The target was a DUF3825 domain-containing protein from Eubacteriales, and the sequence used may represent a single domain of it.

Target sequence: MAYEKLLNEIYAAVSLKYLWKEYEPYFVKSESPDWINPNMDFGLEVSQALLPDDGQEESFIEKYLGCRKEELPSLAFDKYGERLNFYNGRFWAILPDNTVQQDYLSKAKYRFDRKLEKLNANYIHKHYNGLYLFLHPTDENDIDAGALFEYMRYTQEKKKMRFDRVFLNCVKTIYVCNYENNTIEPIVLPPNAENFLNTEAEYLRNCCDWKDGTALEMKRGDESF

Starting sequence of the 63-residue minibinder: MKESLEKLKEAAEKAEKGLRDDERLLVRYVRGTLTFRIYVKDDDSDELKFVEIVKANDKLYRR

Predicted complex (target, then binder):
């Protein structure tokens, strides 16, 4: 499983358990959906608002990590430019693309449409079906969550299978789109929660082999902040 | 971005002091959280030891 994909799946489950007690005690790892919560009969699909080209960055990093500048293919400099970053003369990072961050709504709509199609094809439906979508904003004010909420409502309203909940992760704010009562609610994470959730997700990613049926157990049992 | 990169380099310099000869630093950008993540990688293993998170959205304002 790709590094960032698994990390985001774990973060999604951990953040929901942190924010709402009804997601206790466990999410169980699956495939289509990514998580199943048996207590709620809830299936959670997790995705990033990315276009197909964005996956090539991860493959590039895996192939060329630690290489000197002259060892990188010349086309990489044309493609990534100043985003290629070096430490002690060796490649170690591709910096974020500001252009990608500014086009977040188009990416979110694209990804939602693809996930809605998946939900209506080869998918294990539960009584409740959710989508957790990372939007990658560089500034909270770049998010028109209301417009996205209405787009998703309209797009899915005549589909056989629909998402009952969509969680829009905007880093410091999670928008809960509830399609059972057609509401949208912003939940702002406290500053200590952001660090806790990121750290917990990192430890959980490394704690076991994430196969179908693996139960997610949080490092800390205390869920109050 | 310049401030975030300076913080990343500072964190990397701290982490480098504790490395064994068969270890090196790896930095990943995680788009979902807008963070840089510092890991230690053993040359002979695919295992990544998590070290530190550095926020990447600070001063990510356009040039």

The site on the target combined aromatic and nonpolar residues in strands and loops, including Tyr87, Trp92, Leu95 and Phe134, with helical surfaces bearing Tyr3, Asn198 and acidic residues such as Glu4, Glu57 and Glu202. The binder met it with one helix, three strands and adjoining loops. Both the structures and the outcomes below were computed, so every effect on binding is a prediction and none is a measurement. Each variant carried mutations in the binder and was compared with the best design up to that point, termed the reference.

## Variant 1: positions 5 and 32

Leu5Ile + Gly32Ala was expected to be a much stronger binder than the starting design and became the reference. The binder's loop residue Gly32 had only grazed target residues such as Asn8, Gln48, Phe134 and His136, whereas alanine settled against Phe134. In the helix, Ile5 made less contact with target Leu95 than leucine had, and some contacts with target Tyr3 and Leu7 were lost elsewhere. The added methyl group may have filled a small space and stiffened the loop, but neither mutation was tested alone.

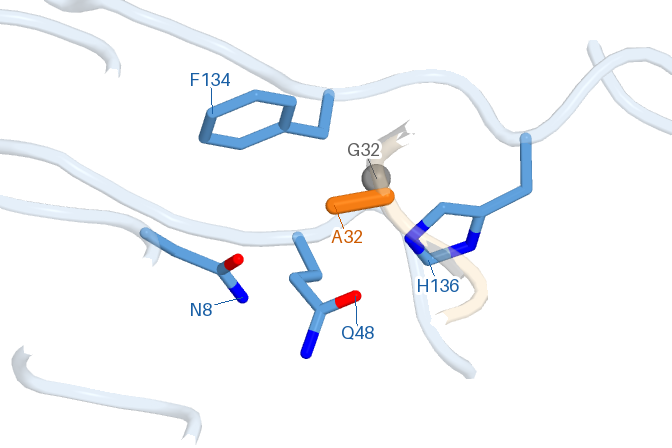
Gly32Ala near target Asn8, Gln48, Phe134 and His136, with the old residue in gray, the new in orange and target residues in blue. In every panel, a dashed line is a polar contact in that particular model; the text follows the consensus of the predictions, so the two can differ.

## Variant 2: position 9

Lys9Tyr gave what was expected to be a stronger binder and was carried forward. The helical lysine had scarcely reached target Tyr87 and Trp92, while tyrosine lay against both and hydrogen-bonded to Trp92. Binder Tyr29 and Phe36 also came into contact with that tryptophan, Phe36 leaving target Leu95. An aromatic ring with a polar tip probably suited this patch better than a flexible, charged chain.

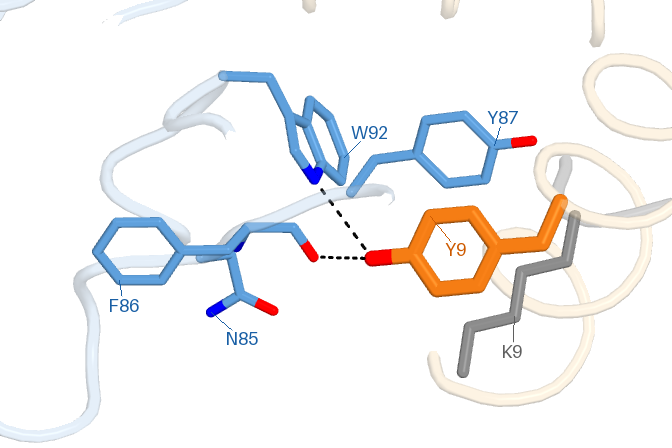
Lys9Tyr with target Asn85, Phe86, Tyr87 and Trp92.

## Variant 3: positions 37 and 39

With Arg37Lys + Tyr39Lys, the design was expected to be a much weaker binder, and the reference stood. On the binder's second strand, Arg37 had formed a hydrogen bond to target Asn198 and a salt bridge to Glu202, while Tyr39 had rested against target Tyr3 and Glu202, hydrogen-bonding to the latter. The variant could not be placed reliably on the target, so its contacts were unknown. Positive charge alone apparently could not replace the guanidinium group and the aromatic ring together.

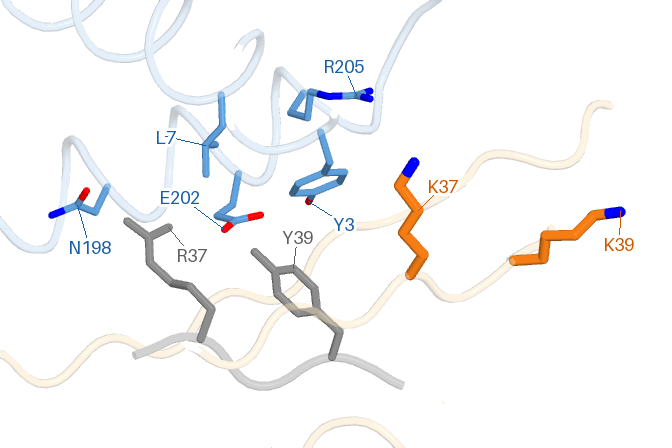
Arg37Lys + Tyr39Lys superimposed on the earlier design's pose, with target Tyr3, Leu7, Asn198, Glu202 and Arg205.

## Variant 4: positions 31 and 36

Arg31Ser + Phe36Met was expected to be a weaker binder and was not retained. From its loop, binder Arg31 had lain against target Leu50 and His136 and paired with Glu58, albeit near the positive Lys107. Serine offered only a hydrogen bond to target Gln48. On the second strand, Met36 did not maintain the phenylalanine's contact with target Trp92. The loss of a long cationic side chain, of aromatic packing, or of both could explain the result.

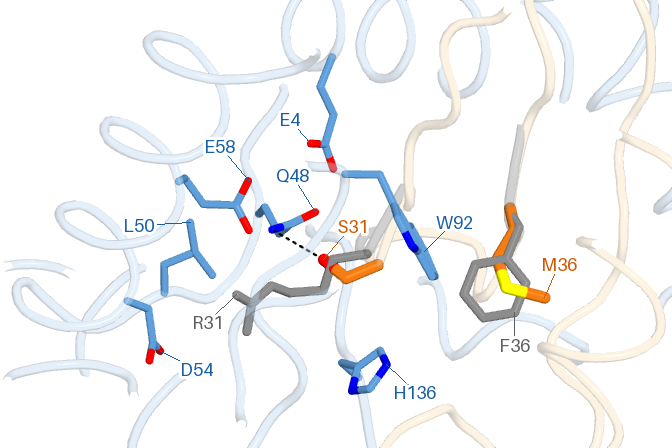
Arg31Ser + Phe36Met among target Glu4, Gln48, Leu50, Asp54, Glu58, Trp92 and His136.

## Variant 5: positions 27 and 43

Val27Ile + Asp43Glu, expected to be a stronger binder, became the new reference. Ile27 on the first strand touched target Tyr87 and Trp92 as valine had, and loop position 43 had no persistent target contact in either form. Binder Tyr29 shifted from target Trp92 to Leu95, and binder Leu48 gained contact with target Tyr3. The larger isoleucine may have fitted the aromatic patch more closely, although its effect was not separated from that of Asp43Glu.

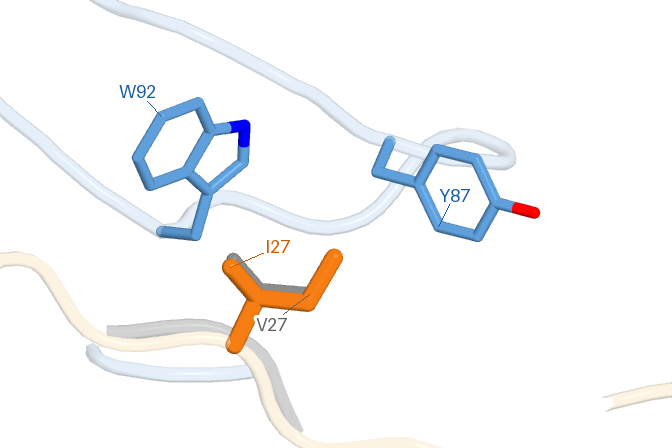
Val27Ile beside target Tyr87 and Trp92.

## Variant 6: position 39

Tyr39Glu was expected to yield a weaker binder and was dropped. The glutamate hydrogen-bonded to target Tyr3, but it gave up the ring's packing and replaced a hydrogen bond to target Glu202 with a close approach of negative charges. Repulsion and lost packing probably outweighed the hydrogen bonds gained elsewhere, to target Glu4 and Asn198.

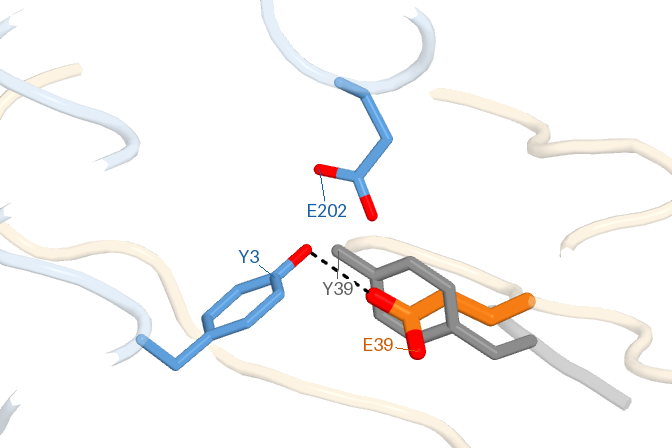
Tyr39Glu with target Tyr3 and Glu202.

## Variant 7: positions 12 and 39

For Ala12Val + Tyr39Met, the expectation was a weaker binder, leaving the reference unchanged. Helical Val12 touched target Tyr87 as alanine had. Met39 kept contact with target Tyr3 but lost both packing and hydrogen bonding to Glu202, and the salt bridge from binder Arg31 to target Glu58 also disappeared. A nonpolar chain may reproduce only part of the tyrosine's role, though the bulkier valine could also have contributed.

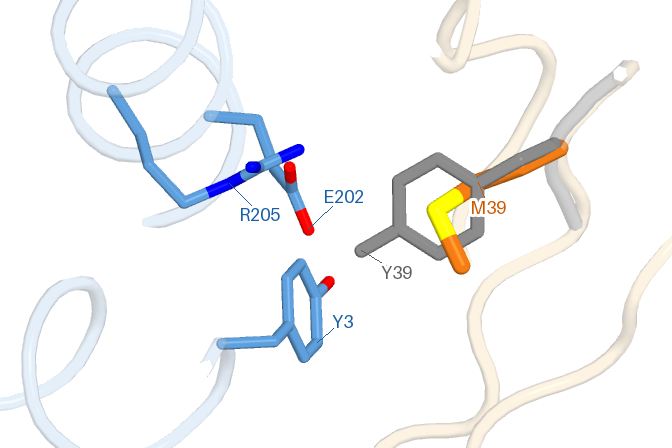
Tyr39Met with target Tyr3, Glu202 and Arg205.

## Variant 8: positions 37 and 49

Arg37His + Lys49Asn was expected to bind about as well as the reference, which was kept. His37 exchanged the arginine's bonds to target Asn198 and Glu202 for packing and a hydrogen bond at Glu202, while binder Thr33 gained a hydrogen bond to target Asn198, possibly compensating. Position 49, on the third strand, had no lasting target contact before or after.

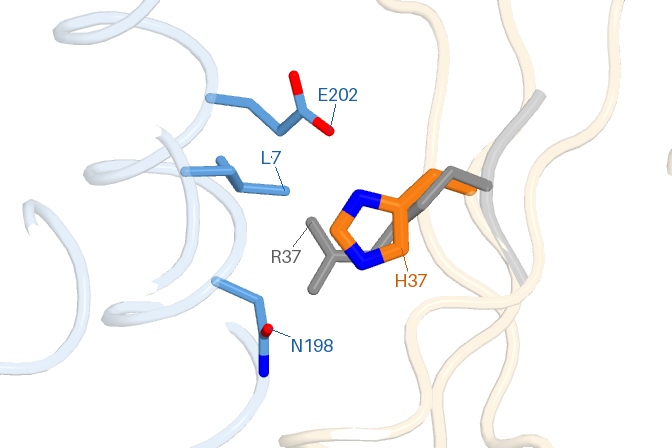
Arg37His near target Leu7, Asn198 and Glu202.

## Variant 9: position 62

Arg62Val left predicted binding essentially unchanged and was not adopted. Neither side chain in this C-terminal loop position engaged the target consistently, which probably explains why so marked a chemical change mattered so little.

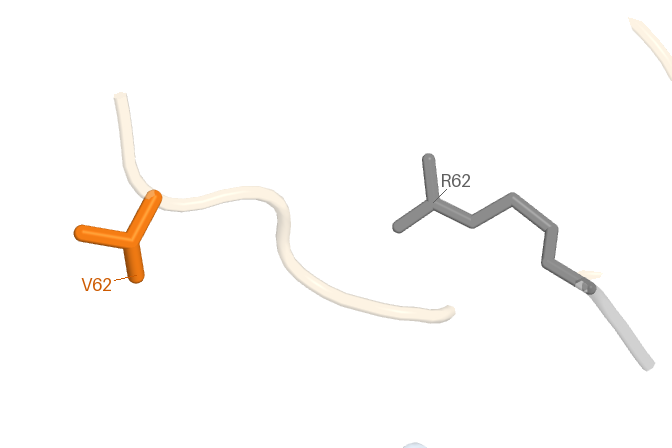
Arg62Val, with the old binder superimposed on the new pose and no target residue near enough to draw.

## Variant 10: position 61

Tyr61Glu was expected to be a comparable binder, and the reference remained. The loop tyrosine had leaned on target Lys172. Glutamate formed a salt bridge with that lysine but also approached target Glu194, so attraction may have been offset by repulsion and lost packing.

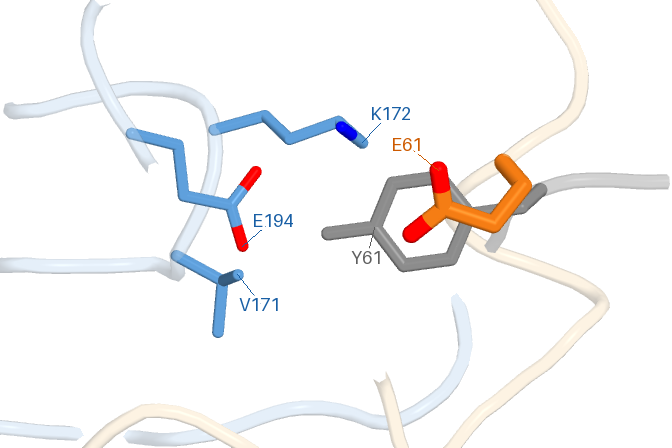
Tyr61Glu with target Val171, Lys172 and Glu194.

## Variant 11: positions 24 and 37

Arg24Leu + Arg37Ser was expected to be neither stronger nor weaker and was set aside. On the first strand, Leu24 removed a positive charge from beside target Arg90, along with most of the contact there. Ser37 hydrogen-bonded to target Glu202 in place of the salt bridge, and binder Thr33 again took up a hydrogen bond to target Asn198. The effects may each have been small, or may have cancelled.

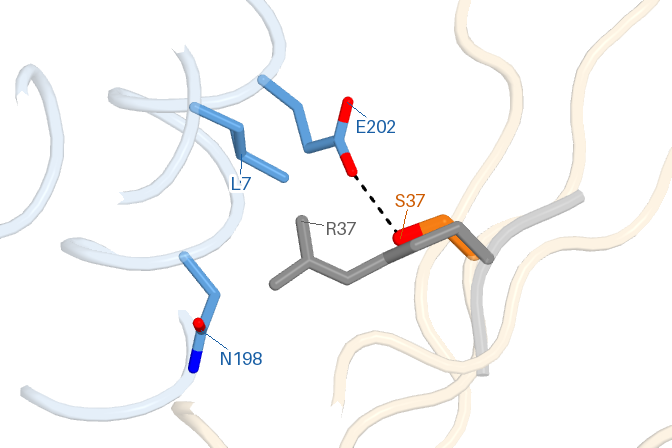
Arg37Ser near target Leu7, Asn198 and Glu202.

## Variant 12: positions 28 and 53

With Arg28Met + Ile53Leu, expected binding was about the same, and neither mutation was kept. Met28 on the first strand preserved contact with target Tyr3 and traded a salt bridge to Glu62 for nonpolar contact with Leu65, perhaps an even exchange. On the third strand, Leu53 met target Asn198 as isoleucine had.

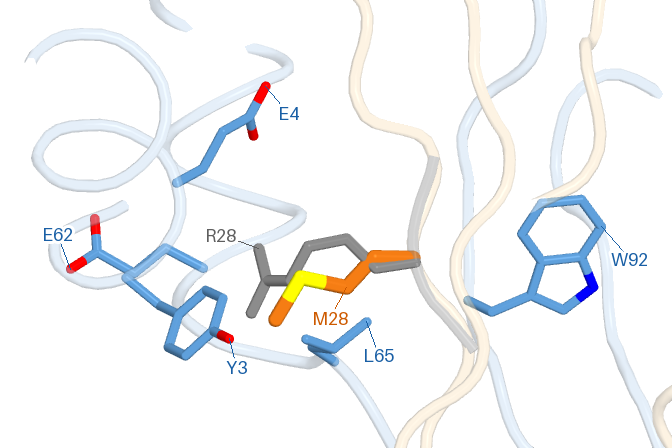
Arg28Met among target Tyr3, Glu4, Glu62, Leu65 and Trp92.

## Variant 13: positions 16 and 60

Glu16Phe + Leu60Arg was expected to be a binder of similar strength and did not replace the reference. Helical Phe16 lost the glutamate's hydrogen bonds to target Tyr87 and Asn88, only brushing the latter, while binder Glu13 gained a hydrogen bond to target Tyr87. Loop position 60 moved from target Thr138 and Val171 to Pro96 and Asn98. The new contacts may have balanced the losses.

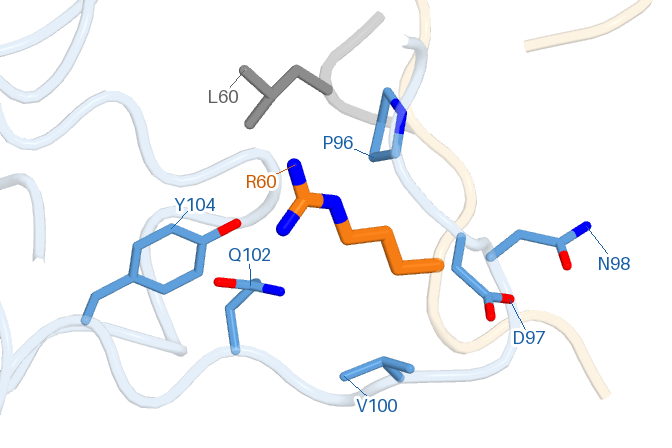
Leu60Arg, with the old binder superimposed on the new pose, near target Pro96, Asp97, Asn98, Val100, Gln102 and Tyr104.

## Variant 14: positions 8 and 37

Leu8Val + Arg37His produced no clear change in predicted binding, so the reference stood. The shorter Val8 in the helix no longer held contact with target Trp92, and His37 again lay against target Glu202 and hydrogen-bonded to it. New contacts from binder Thr33 and Phe50 to target Asn198 and Thr199, respectively, may have made up any deficit.

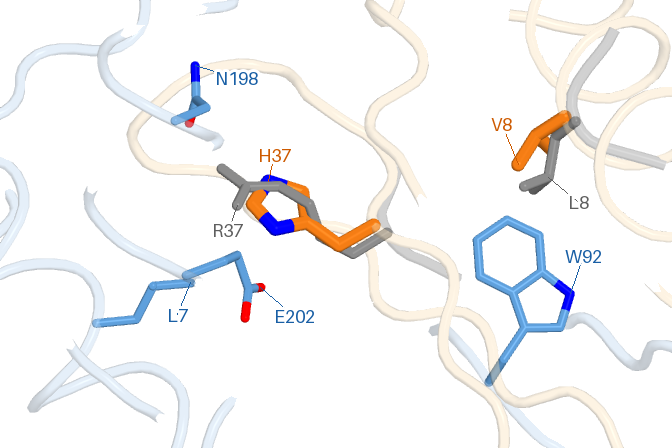
Leu8Val + Arg37His with target Leu7, Trp92, Asn198 and Glu202.

## Variant 15: position 30

Val30Ile was expected to be an equivalent binder and was not carried forward. Both side chains rested against target Glu4 and Leu7 from the first strand, and the additional carbon found no new partner.

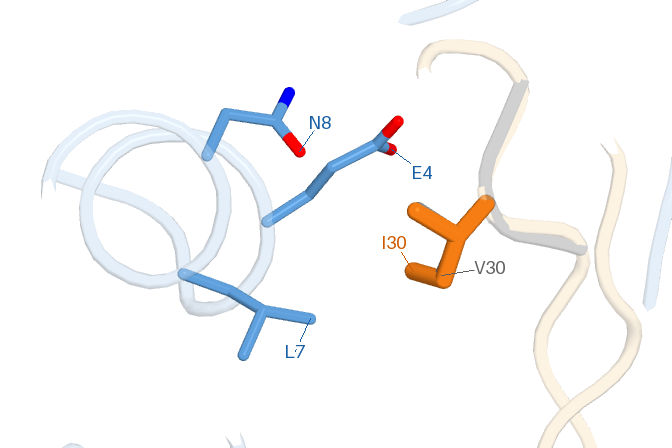
Val30Ile beside target Glu4, Leu7 and Asn8.

## The final design and the preferences of the site

The best design was variant 5, which carried Leu5Ile + Lys9Tyr + Val27Ile + Gly32Ala + Asp43Glu. It was expected to be a much stronger binder than the starting design, and its interface was modelled with confidence.

Final sequence: MKESIEKLYEAAEKAEKGLRDDERLLIRYVRATLTFRIYVKDEDSDELKFVEIVKANDKLYRR

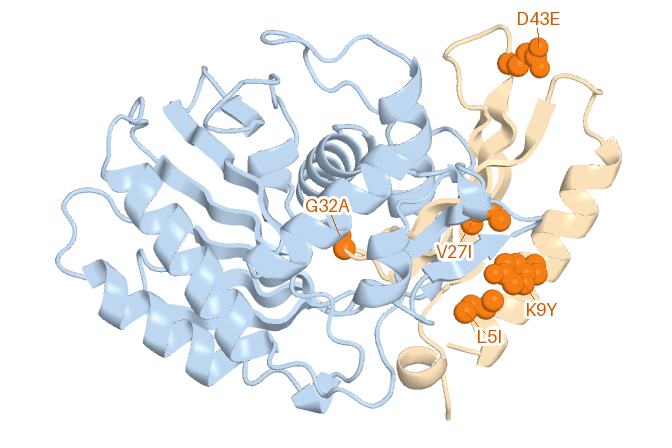
The final complex, with the target in pale blue, the binder in pale orange and side chains that differ from the start as orange spheres.

The predictions favored covering target Tyr87 and Trp92 with aromatic and branched nonpolar side chains. Binder Tyr9 had the clearest support, as the only gain isolated by a single mutation, and Ile27 and Phe36 shared this patch. In the binder's loop, the favored designs placed a small alanine at 32 against target Phe134 and a long arginine at 31 among target Asp54, Glu57 and Glu58, although the evidence for positions 27, 31, 32 and 36 came from paired mutations. At position 39 they favored tyrosine, able to pack on target Tyr3 and hydrogen-bond to Glu202, and every variant that replaced it was expected to be weaker.

Binder position 37 appeared more permissive, as variants with histidine or serine that still hydrogen-bonded to target Glu202 held level. The mutations tried at positions 30, 61 and 62 likewise made little predicted difference. The predictions argued against an acidic residue at 39, against lysines at both 37 and 39, and against giving up Arg31 and Phe36 together.